A tryptophan in a loop near the C-terminus marked one end of the site on this target, a type 12 methyltransferase from Pseudomonadota. Beside it lay more aromatic residues and a largely hydrophobic helical surface with arginines along its edge.

The target sequence: MACRSPKLALRQGCVLDLSEKWASGRFLEVGAGIGLMTRLFLDRGYWGCCYDLDLNSRQYLRRNLGSYGDRIEVIENFAVDEDADPLFEYLFAFEVLEHIADDYQSLSSWSRRLRPGGILMVSVPAHKHKFGQSDERVGHIKRYERADLLDLLSGAGYRVERIVNYGFPLTELSRRLSNCLFERASADEAKGRVQRSLQSSYSQPKSAGKVLGLISESAYRPFLALQRVFYRYDWGDGLVAVAIKTDD

The starting design, a 72-residue minibinder: MSREEFEELVEDLAEASKDFSPEDMKAFYAAVKAARPGFVSRKDFLKELAESLREFLSDEELEEFLRLLGSR

Folding the sequences together gives this model.
Amino acid sequence: MACRSPKLALRQGCVLDLSEKWASGRFLEVGAGIGLMTRLFLDRGYWGCCYDLDLNSRQYLRRNLGSYGDRIEVIENFAVDEDADPLFEYLFAFEVLEHIADDYQSLSSWSRRLRPGGILMVSVPAHKHKFGQSDERVGHIKRYERADLLDLLSGAGYRVERIVNYGFPLTELSRRLSNCLFERASADEAKGRVQRSLQSSYSQPKSAGKVLGLISESAYRPFLALQRVFYRYDWGDGLVAVAIKTDD
Amino acid sequence: MSREEFEELVEDLAEASKDFSPEDMKAFYAAVKAARPGFVSRKDFLKELAESLREFLSDEELEEFLRLLGSR
Repeated sequence: MACRSPKLALRQGCVLDLSEKWASGRFLEVGAGIGLMTRLFLDRGYWGCCYDLDLNSRQYLRRNLGSYGDRIEVIENFAVDEDADPLFEYLFAFEVLEHIADDYQSLSSWSRRLRPGGILMVSVPAHKHKFGQSDERVGHIKRYERADLLDLLSGAGYRVERIVNYGFPLTELSRRLSNCLFERASADEAKGRVQRSLQSSYSQPKSAGKVLGLISESAYRPFLALQRVFYRYDWGDGLVAVAIKTDD
Repeated sequence: MSREEFEELVEDLAEASKDFSPEDMKAFYAAVKAARPGFVSRKDFLKELAESLREFLSDEELEEFLRLLGSR
């Protein structure tokens, strides 16, 4: 049985909440990783393309998503030229922008793949003051505030429909436990080196993962309901934004 | 926060808690207890929730929060 981190489970719940009334359609997902977010939309009858810069991730995506057949294509090159095939109705980028120095240029480039009136959905880590070791370990160069994300998306040719904070309070609790275990691991690390890898985004420290990774899918339901109460507050440490490509 | 905002928050949380299955919460408590000895019950959960809200609520609001939700 695969265990997901609390933050991933609550991000998935938030994304499903915000897309509840959307019609299925053709999507492009940038930074699909191992396909955990991709499957959410495929299971809801969406279809389209996904991409990741990492070759190993693309190989895993082809294996993991193979059962969906022709409904999903793992693309090898993100852009060939501006003679686009049919434009996408949706564009998804979950936990991508925080790795990009020129996030404005990336968002502007992505908008050319989306039809006018098409929907962008992104997720990023929240709260600049919370940037720390766990961010550096996974290659983050920034966290966002609501105002920053609003300005960024608006400047890049999108009209923001919603920005919500997700994961409060469960991700806050699990993050505190992980930081405690990272302090213990850092003390052990003084005796040796720790490899940084994309694998650290799939796994938790063993003790913390044992505690919070044992939470079954049914145990997340109360916290899915609980986080909805807090979407309007700037308290959760993750952000999801929904934005519409403008016609100009 | 204003009195109206505080009362709305408490009511929304009370409504959301109707989705809490006792079995799901029991499994969650058991898992947390393994990492934090002394974490035992709904009372401890409400205390942690209140603590997460400390940055945003006054001490008086936190005490009333615990009283109102703890009595439910």

The structures were all predicted, and every effect described here came from a computed assessment of the interface, not from measurement.

At the outset, the binder's first helix laid L9, D12 and L13 against the target's V229 to Y233 stretch. Binder residues F20, D24 and F28 covered the region around target P222, while L53 and F56 reached the tryptophan, W235.

In silico, the first variant, E23R/F56Y, raised affinity greatly. Binder position 23 made no steady target contact as either glutamate or arginine. In the loop after the third helix, F56 had rested against target W235, and the tyrosine reached F168 as well. The broader aromatic contact may have helped, as may the charge reversal, but their effects could not be separated. Both changes entered the baseline.

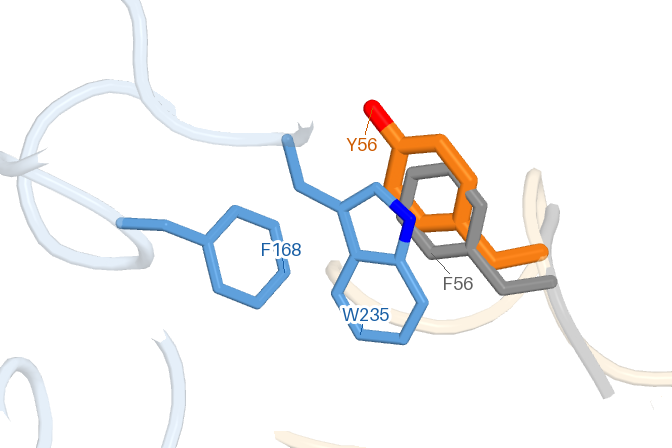
F56Y beside target F168 and W235, with the old side chain in gray, the new one in orange and target residues in blue. Here and below, any dashes link polar atoms that lie close in one sampled model; some don't hold up in repeat predictions, and the text doesn't count them.

Incorporating R36P was predicted to boost affinity. The loop arginine had leaned on target L177, whereas the proline had no lasting contact, and the pose shifted. Binder F28 picked up target L226 and A31 met F223, while L9, M25 and A27 lost touch with F230, P222 and S218, respectively. Proline restricts the backbone, so it may have helped by reseating the second helix. It was kept.

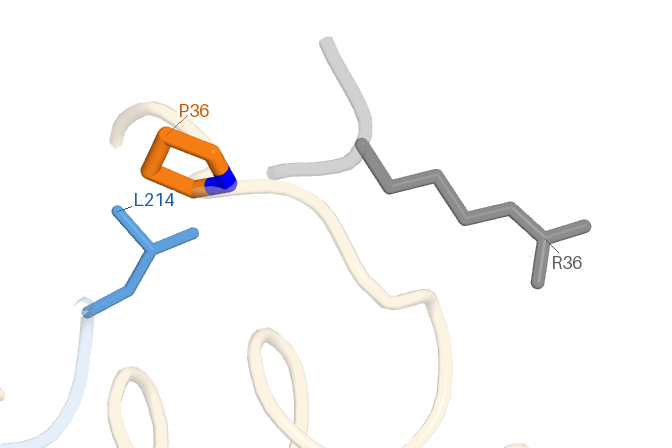
R36P near target L214, with the old binder laid onto the new pose.

For this binder, D12I severely hindered modelled binding. From the first helix, the aspartate had lain against target V229 and formed a salt bridge with R232. With isoleucine, the binder could not be placed reliably. Extra hydrophobicity apparently could not replace the charge pairing, and the baseline stood.

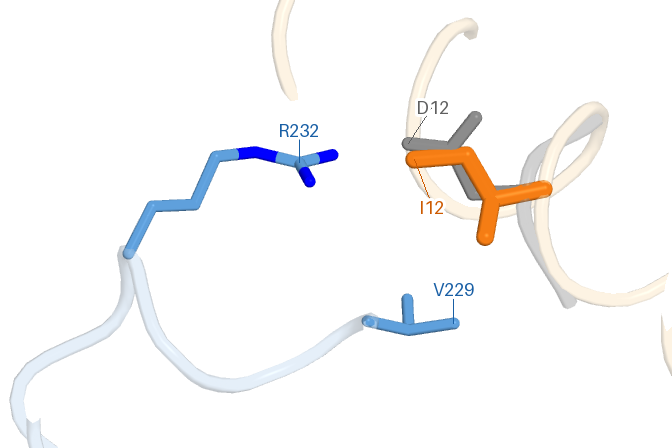
D12I with target V229 and R232, the variant laid onto the baseline pose.

F20I amounted to a major downgrade in predicted binding. Sitting in the loop between the first two helices, the phenylalanine had spread across target P222, A225 and L226. The variant had no dependable docking position, perhaps because a shorter, branched side chain could not cover that patch. It was dropped.

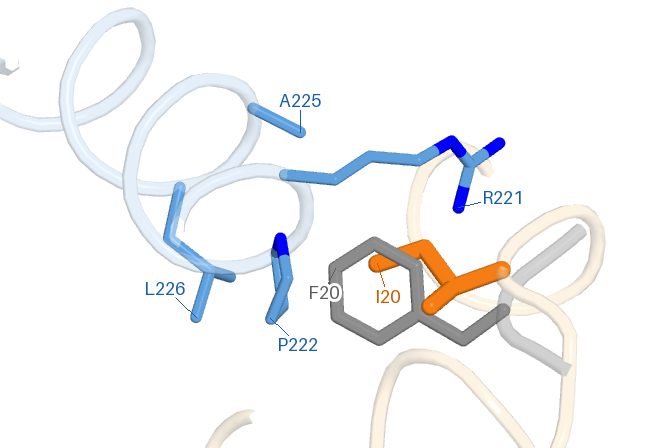
F20I with target R221, P222, A225 and L226, the variant laid onto the baseline pose.

Binding was computed for L13N, which hurt it badly. This first-helix leucine had nestled against target V229 and F230, and the asparagine left the binding mode uncertain. Burying an amide against side chains that offer no hydrogen bonds was probably costly, so leucine stayed.

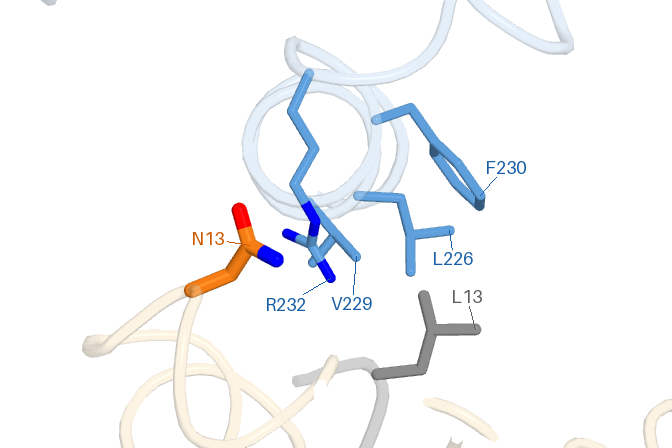
L13N with target L226, V229, F230 and R232, the variant laid onto the baseline pose.

In silico, F28L lowered affinity sharply. The second-helix phenylalanine had contacted target F223 and L226. Leucine kept F223 but exchanged L226 for P222. Binder L9 and L49 gained contacts with target F230 and P169, yet these evidently did not compensate for the missing ring. The baseline kept F28.

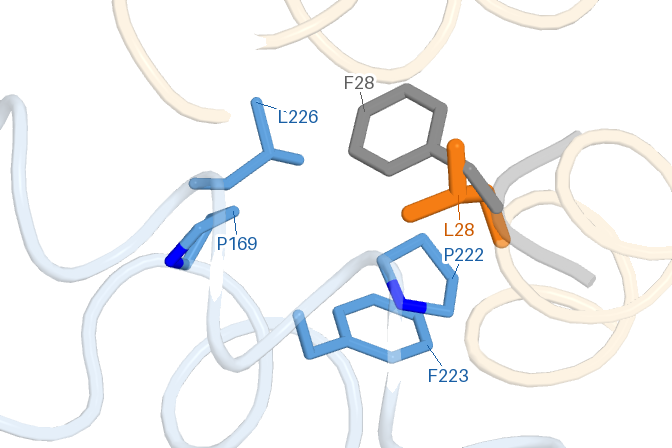
F28L among target P169, P222, F223 and L226.

Introducing A16S was expected to reduce affinity greatly. The alanine, in the first helix, had only grazed target A225 and V229, yet serine left no trustworthy pose. So light a contact hardly explained the loss, though a hydroxyl may have suited the nonpolar surroundings poorly, and serine favors helices less than alanine does. The change was discarded.

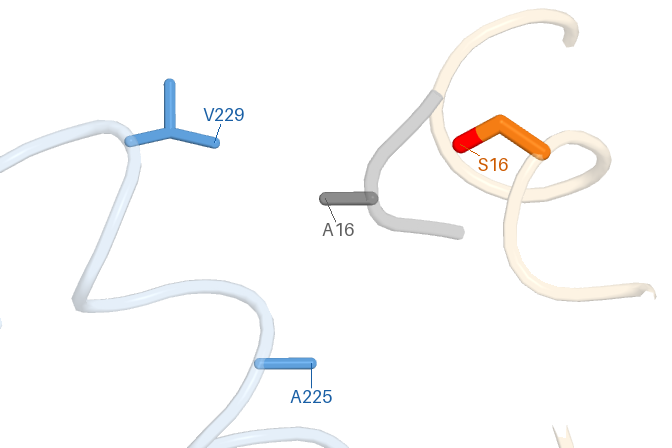
A16S with target A225 and V229, the variant laid onto the baseline pose.

The pair M1Y/A16V strongly hindered predicted binding. The binder's N-terminal methionine had rested on target W235, a contact the tyrosine did not hold. Valine pressed more fully against A225 and V229 than alanine had, and binder L9 regained target F230. Either the lost tryptophan contact or crowding at position 16 could have been responsible, and neither change was retained.

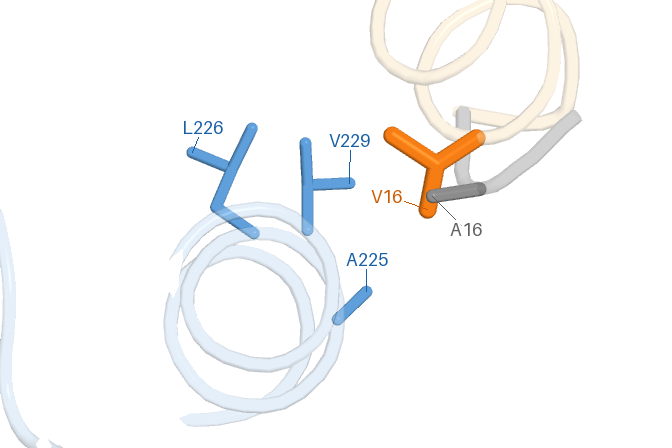
A16V beside target A225, L226 and V229.

L9I was a steep downgrade to computed binding. The leucine had reached from the first helix to target Y233, but its isomer gave no well-defined complex. Moving the branch closer to the backbone may have spoiled the fit or strained the helix, so L9 remained.

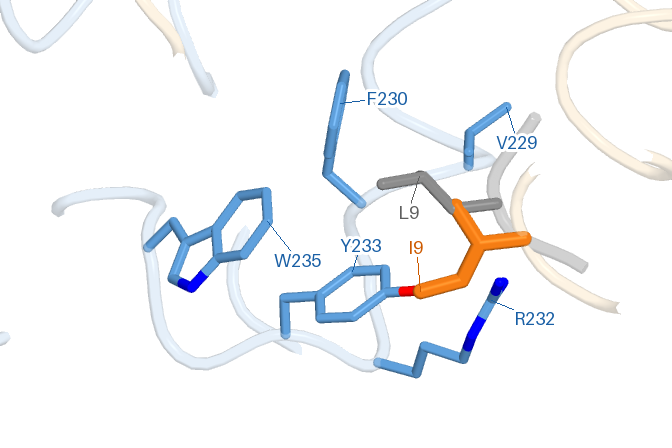
L9I with target V229, F230, R232, Y233 and W235, the variant laid onto the baseline pose.

When F20L was modelled, it hurt binding substantially. Of the phenylalanine's partners on the target, leucine retained P222 and gave up A225 and L226. Binder E55 also came close to target E172, a potentially repulsive pairing. As with isoleucine, hydrophobicity alone seemed insufficient, and the baseline was unchanged.

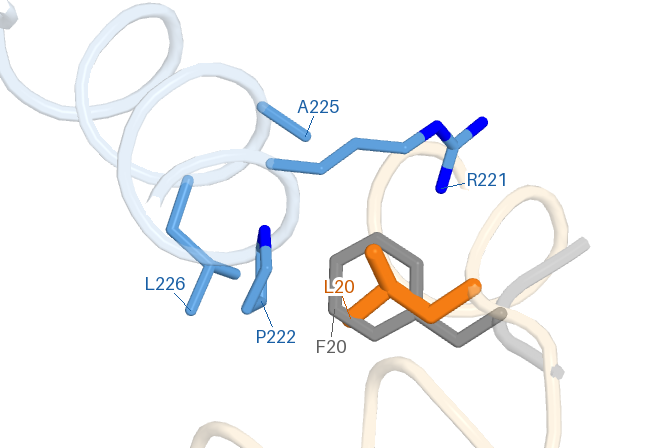
F20L with target R221, P222, A225 and L226, the old binder laid onto the new pose.

In the calculations, A34G raised affinity. This alanine, in the loop after the second helix, had just brushed target V211, and glycine made no steady contact. The contacts did not explain the gain, although glycine may have let the loop turn more easily. The change joined the baseline.

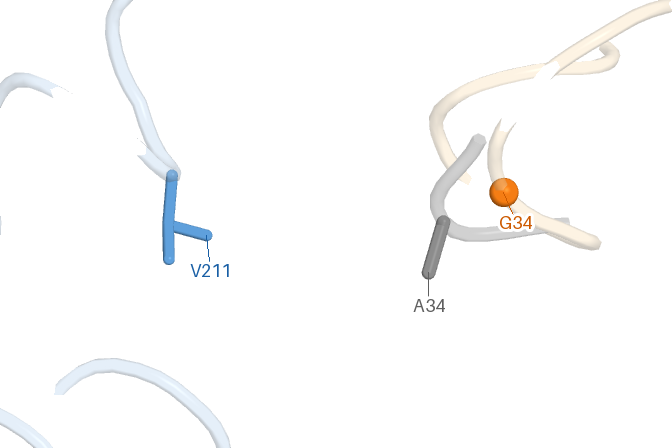
A34G near target V211.

Incorporating E8Y/D12Y was predicted to cut affinity drastically. In the first helix, E8 had skimmed target R232, while D12 had paired with it and touched V229. With both tyrosines present, no convincing pose emerged. Losing the negative charge beside R232 fitted the D12I result, but added bulk could also have contributed. Both were left out.

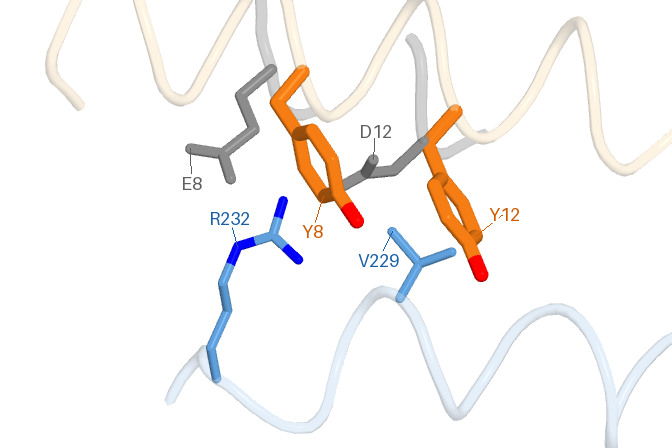
E8Y/D12Y with target V229 and R232, the variant laid onto the baseline pose.

For this binder, F20Y/A31S was a serious hindrance to modelled binding. The tyrosine stayed on target P222 and hydrogen-bonded to its backbone, but lost A225 and L226. In the second helix, A31 had sat against target F223, whereas serine made only glancing contact with L212, I215 and F223. Each hydroxyl seemed to loosen nonpolar packing, so neither could be blamed alone. The pair was rejected.

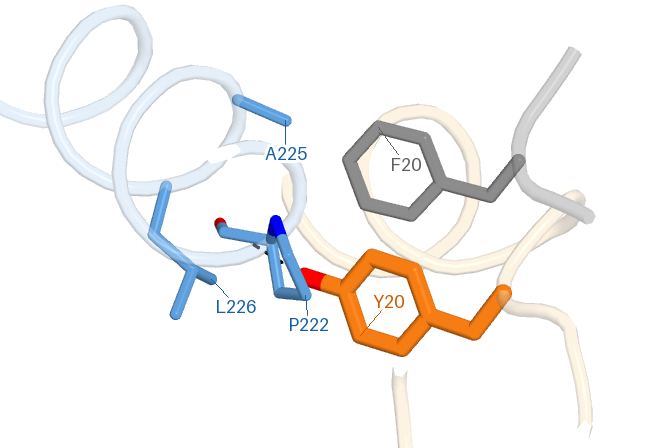
F20Y beside target P222, A225 and L226.

Y56V was essentially neutral for predicted binding. Like tyrosine, valine contacted target F168 and W235, although binder L53 lost its hold on W235. Position 56 therefore appeared to need neither a ring nor a hydroxyl in this background. The baseline kept tyrosine.

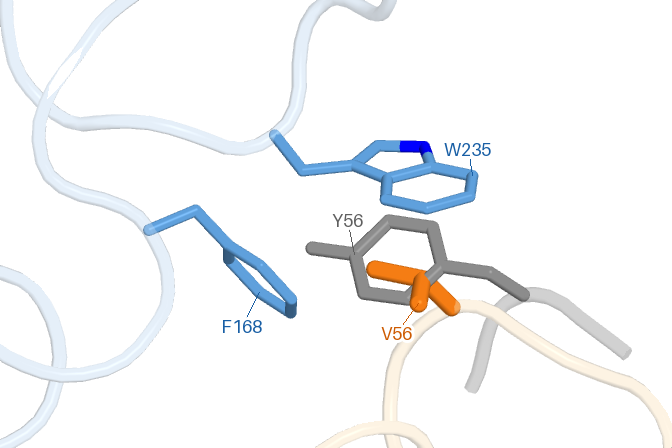
Y56V beside target F168 and W235.

Binding was also computed for F20R, and it suffered heavily. Replacing the ring that covered target P222, A225 and L226 left the binder without a credible placement. A positive charge probably suited neither that nonpolar patch nor the neighboring target R221, and phenylalanine stayed.

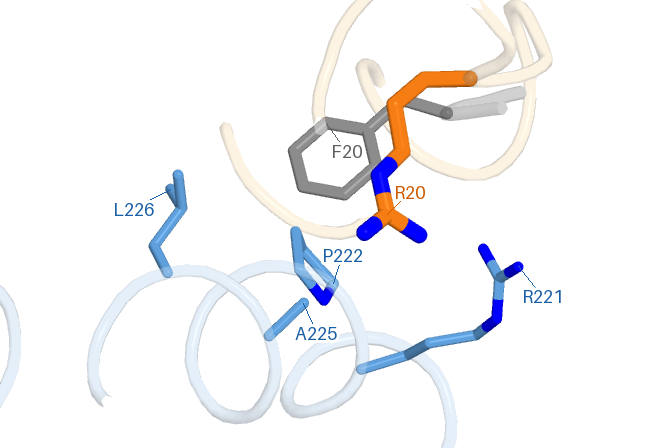
F20R with target R221, P222, A225 and L226, the variant laid onto the baseline pose.

In silico, D24N caused a large fall in affinity. In the baseline, this second-helix aspartate lay against target R221 and P222 and formed a salt bridge with the arginine. Asparagine kept only P222, while binder L49 gained target L226. Since the amide is nearly the same size as the acid, the lost charge was the likely cause. The change was not adopted.

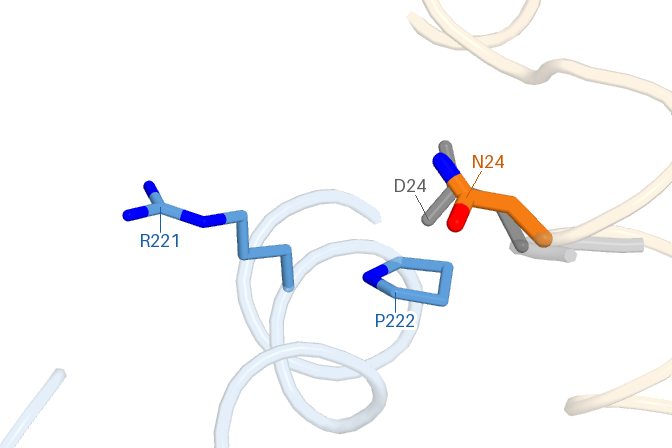
D24N beside target R221 and P222.

Incorporating D24N/Y56Q also reduced expected affinity greatly. N24 again kept target P222 but lost the R221 salt bridge, while glutamine preserved the tyrosine's contacts with F168 and W235. Elsewhere, binder L49 gained target L226 and F28 lost P169. D24N had done severe damage alone, so this said little about glutamine, and neither was kept.

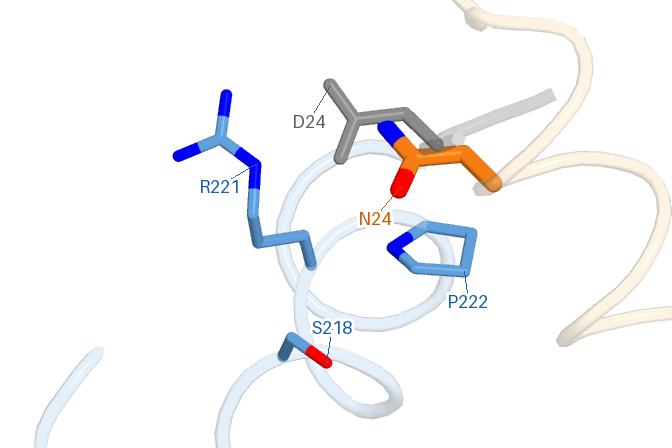
D24N beside target S218, R221 and P222.

The best design overall carried E23R/A34G/R36P/F56Y. Its interface was confidently modelled, and it was predicted to bind far better than the start.

Its sequence: MSREEFEELVEDLAEASKDFSPRDMKAFYAAVKGAPPGFVSRKDFLKELAESLREYLSDEELEEFLRLLGSR

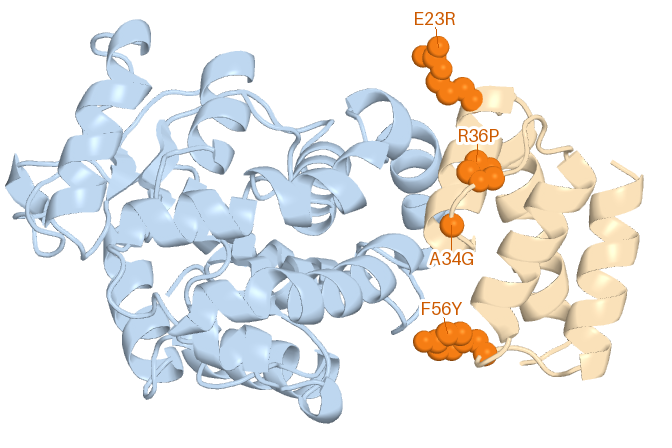
The whole final complex, with the target in pale blue, the binder in pale orange and side chains that differ from the start as orange spheres.

For this target, the predictions favored closely fitted hydrophobic side chains flanked by acids. They preferred phenylalanine at binder position 20, over target P222, A225 and L226, and at 28, against P169, F223 and L226. They favored leucines at 9 and 13, facing target Y233 and V229/F230, alanine at 16, and aspartates at 12 and 24 to pair with target R232 and R221.

Binder L53 and position 56 covered target F168 and W235, with tyrosine and valine about equally acceptable at 56. Away from the steady contacts, glycine at 34 and proline at 36 were favored. What the predictions argued against was neutralizing either aspartate, putting polar groups on the hydrophobic face, or swapping its closely fitted residues for other hydrophobic ones of a different shape.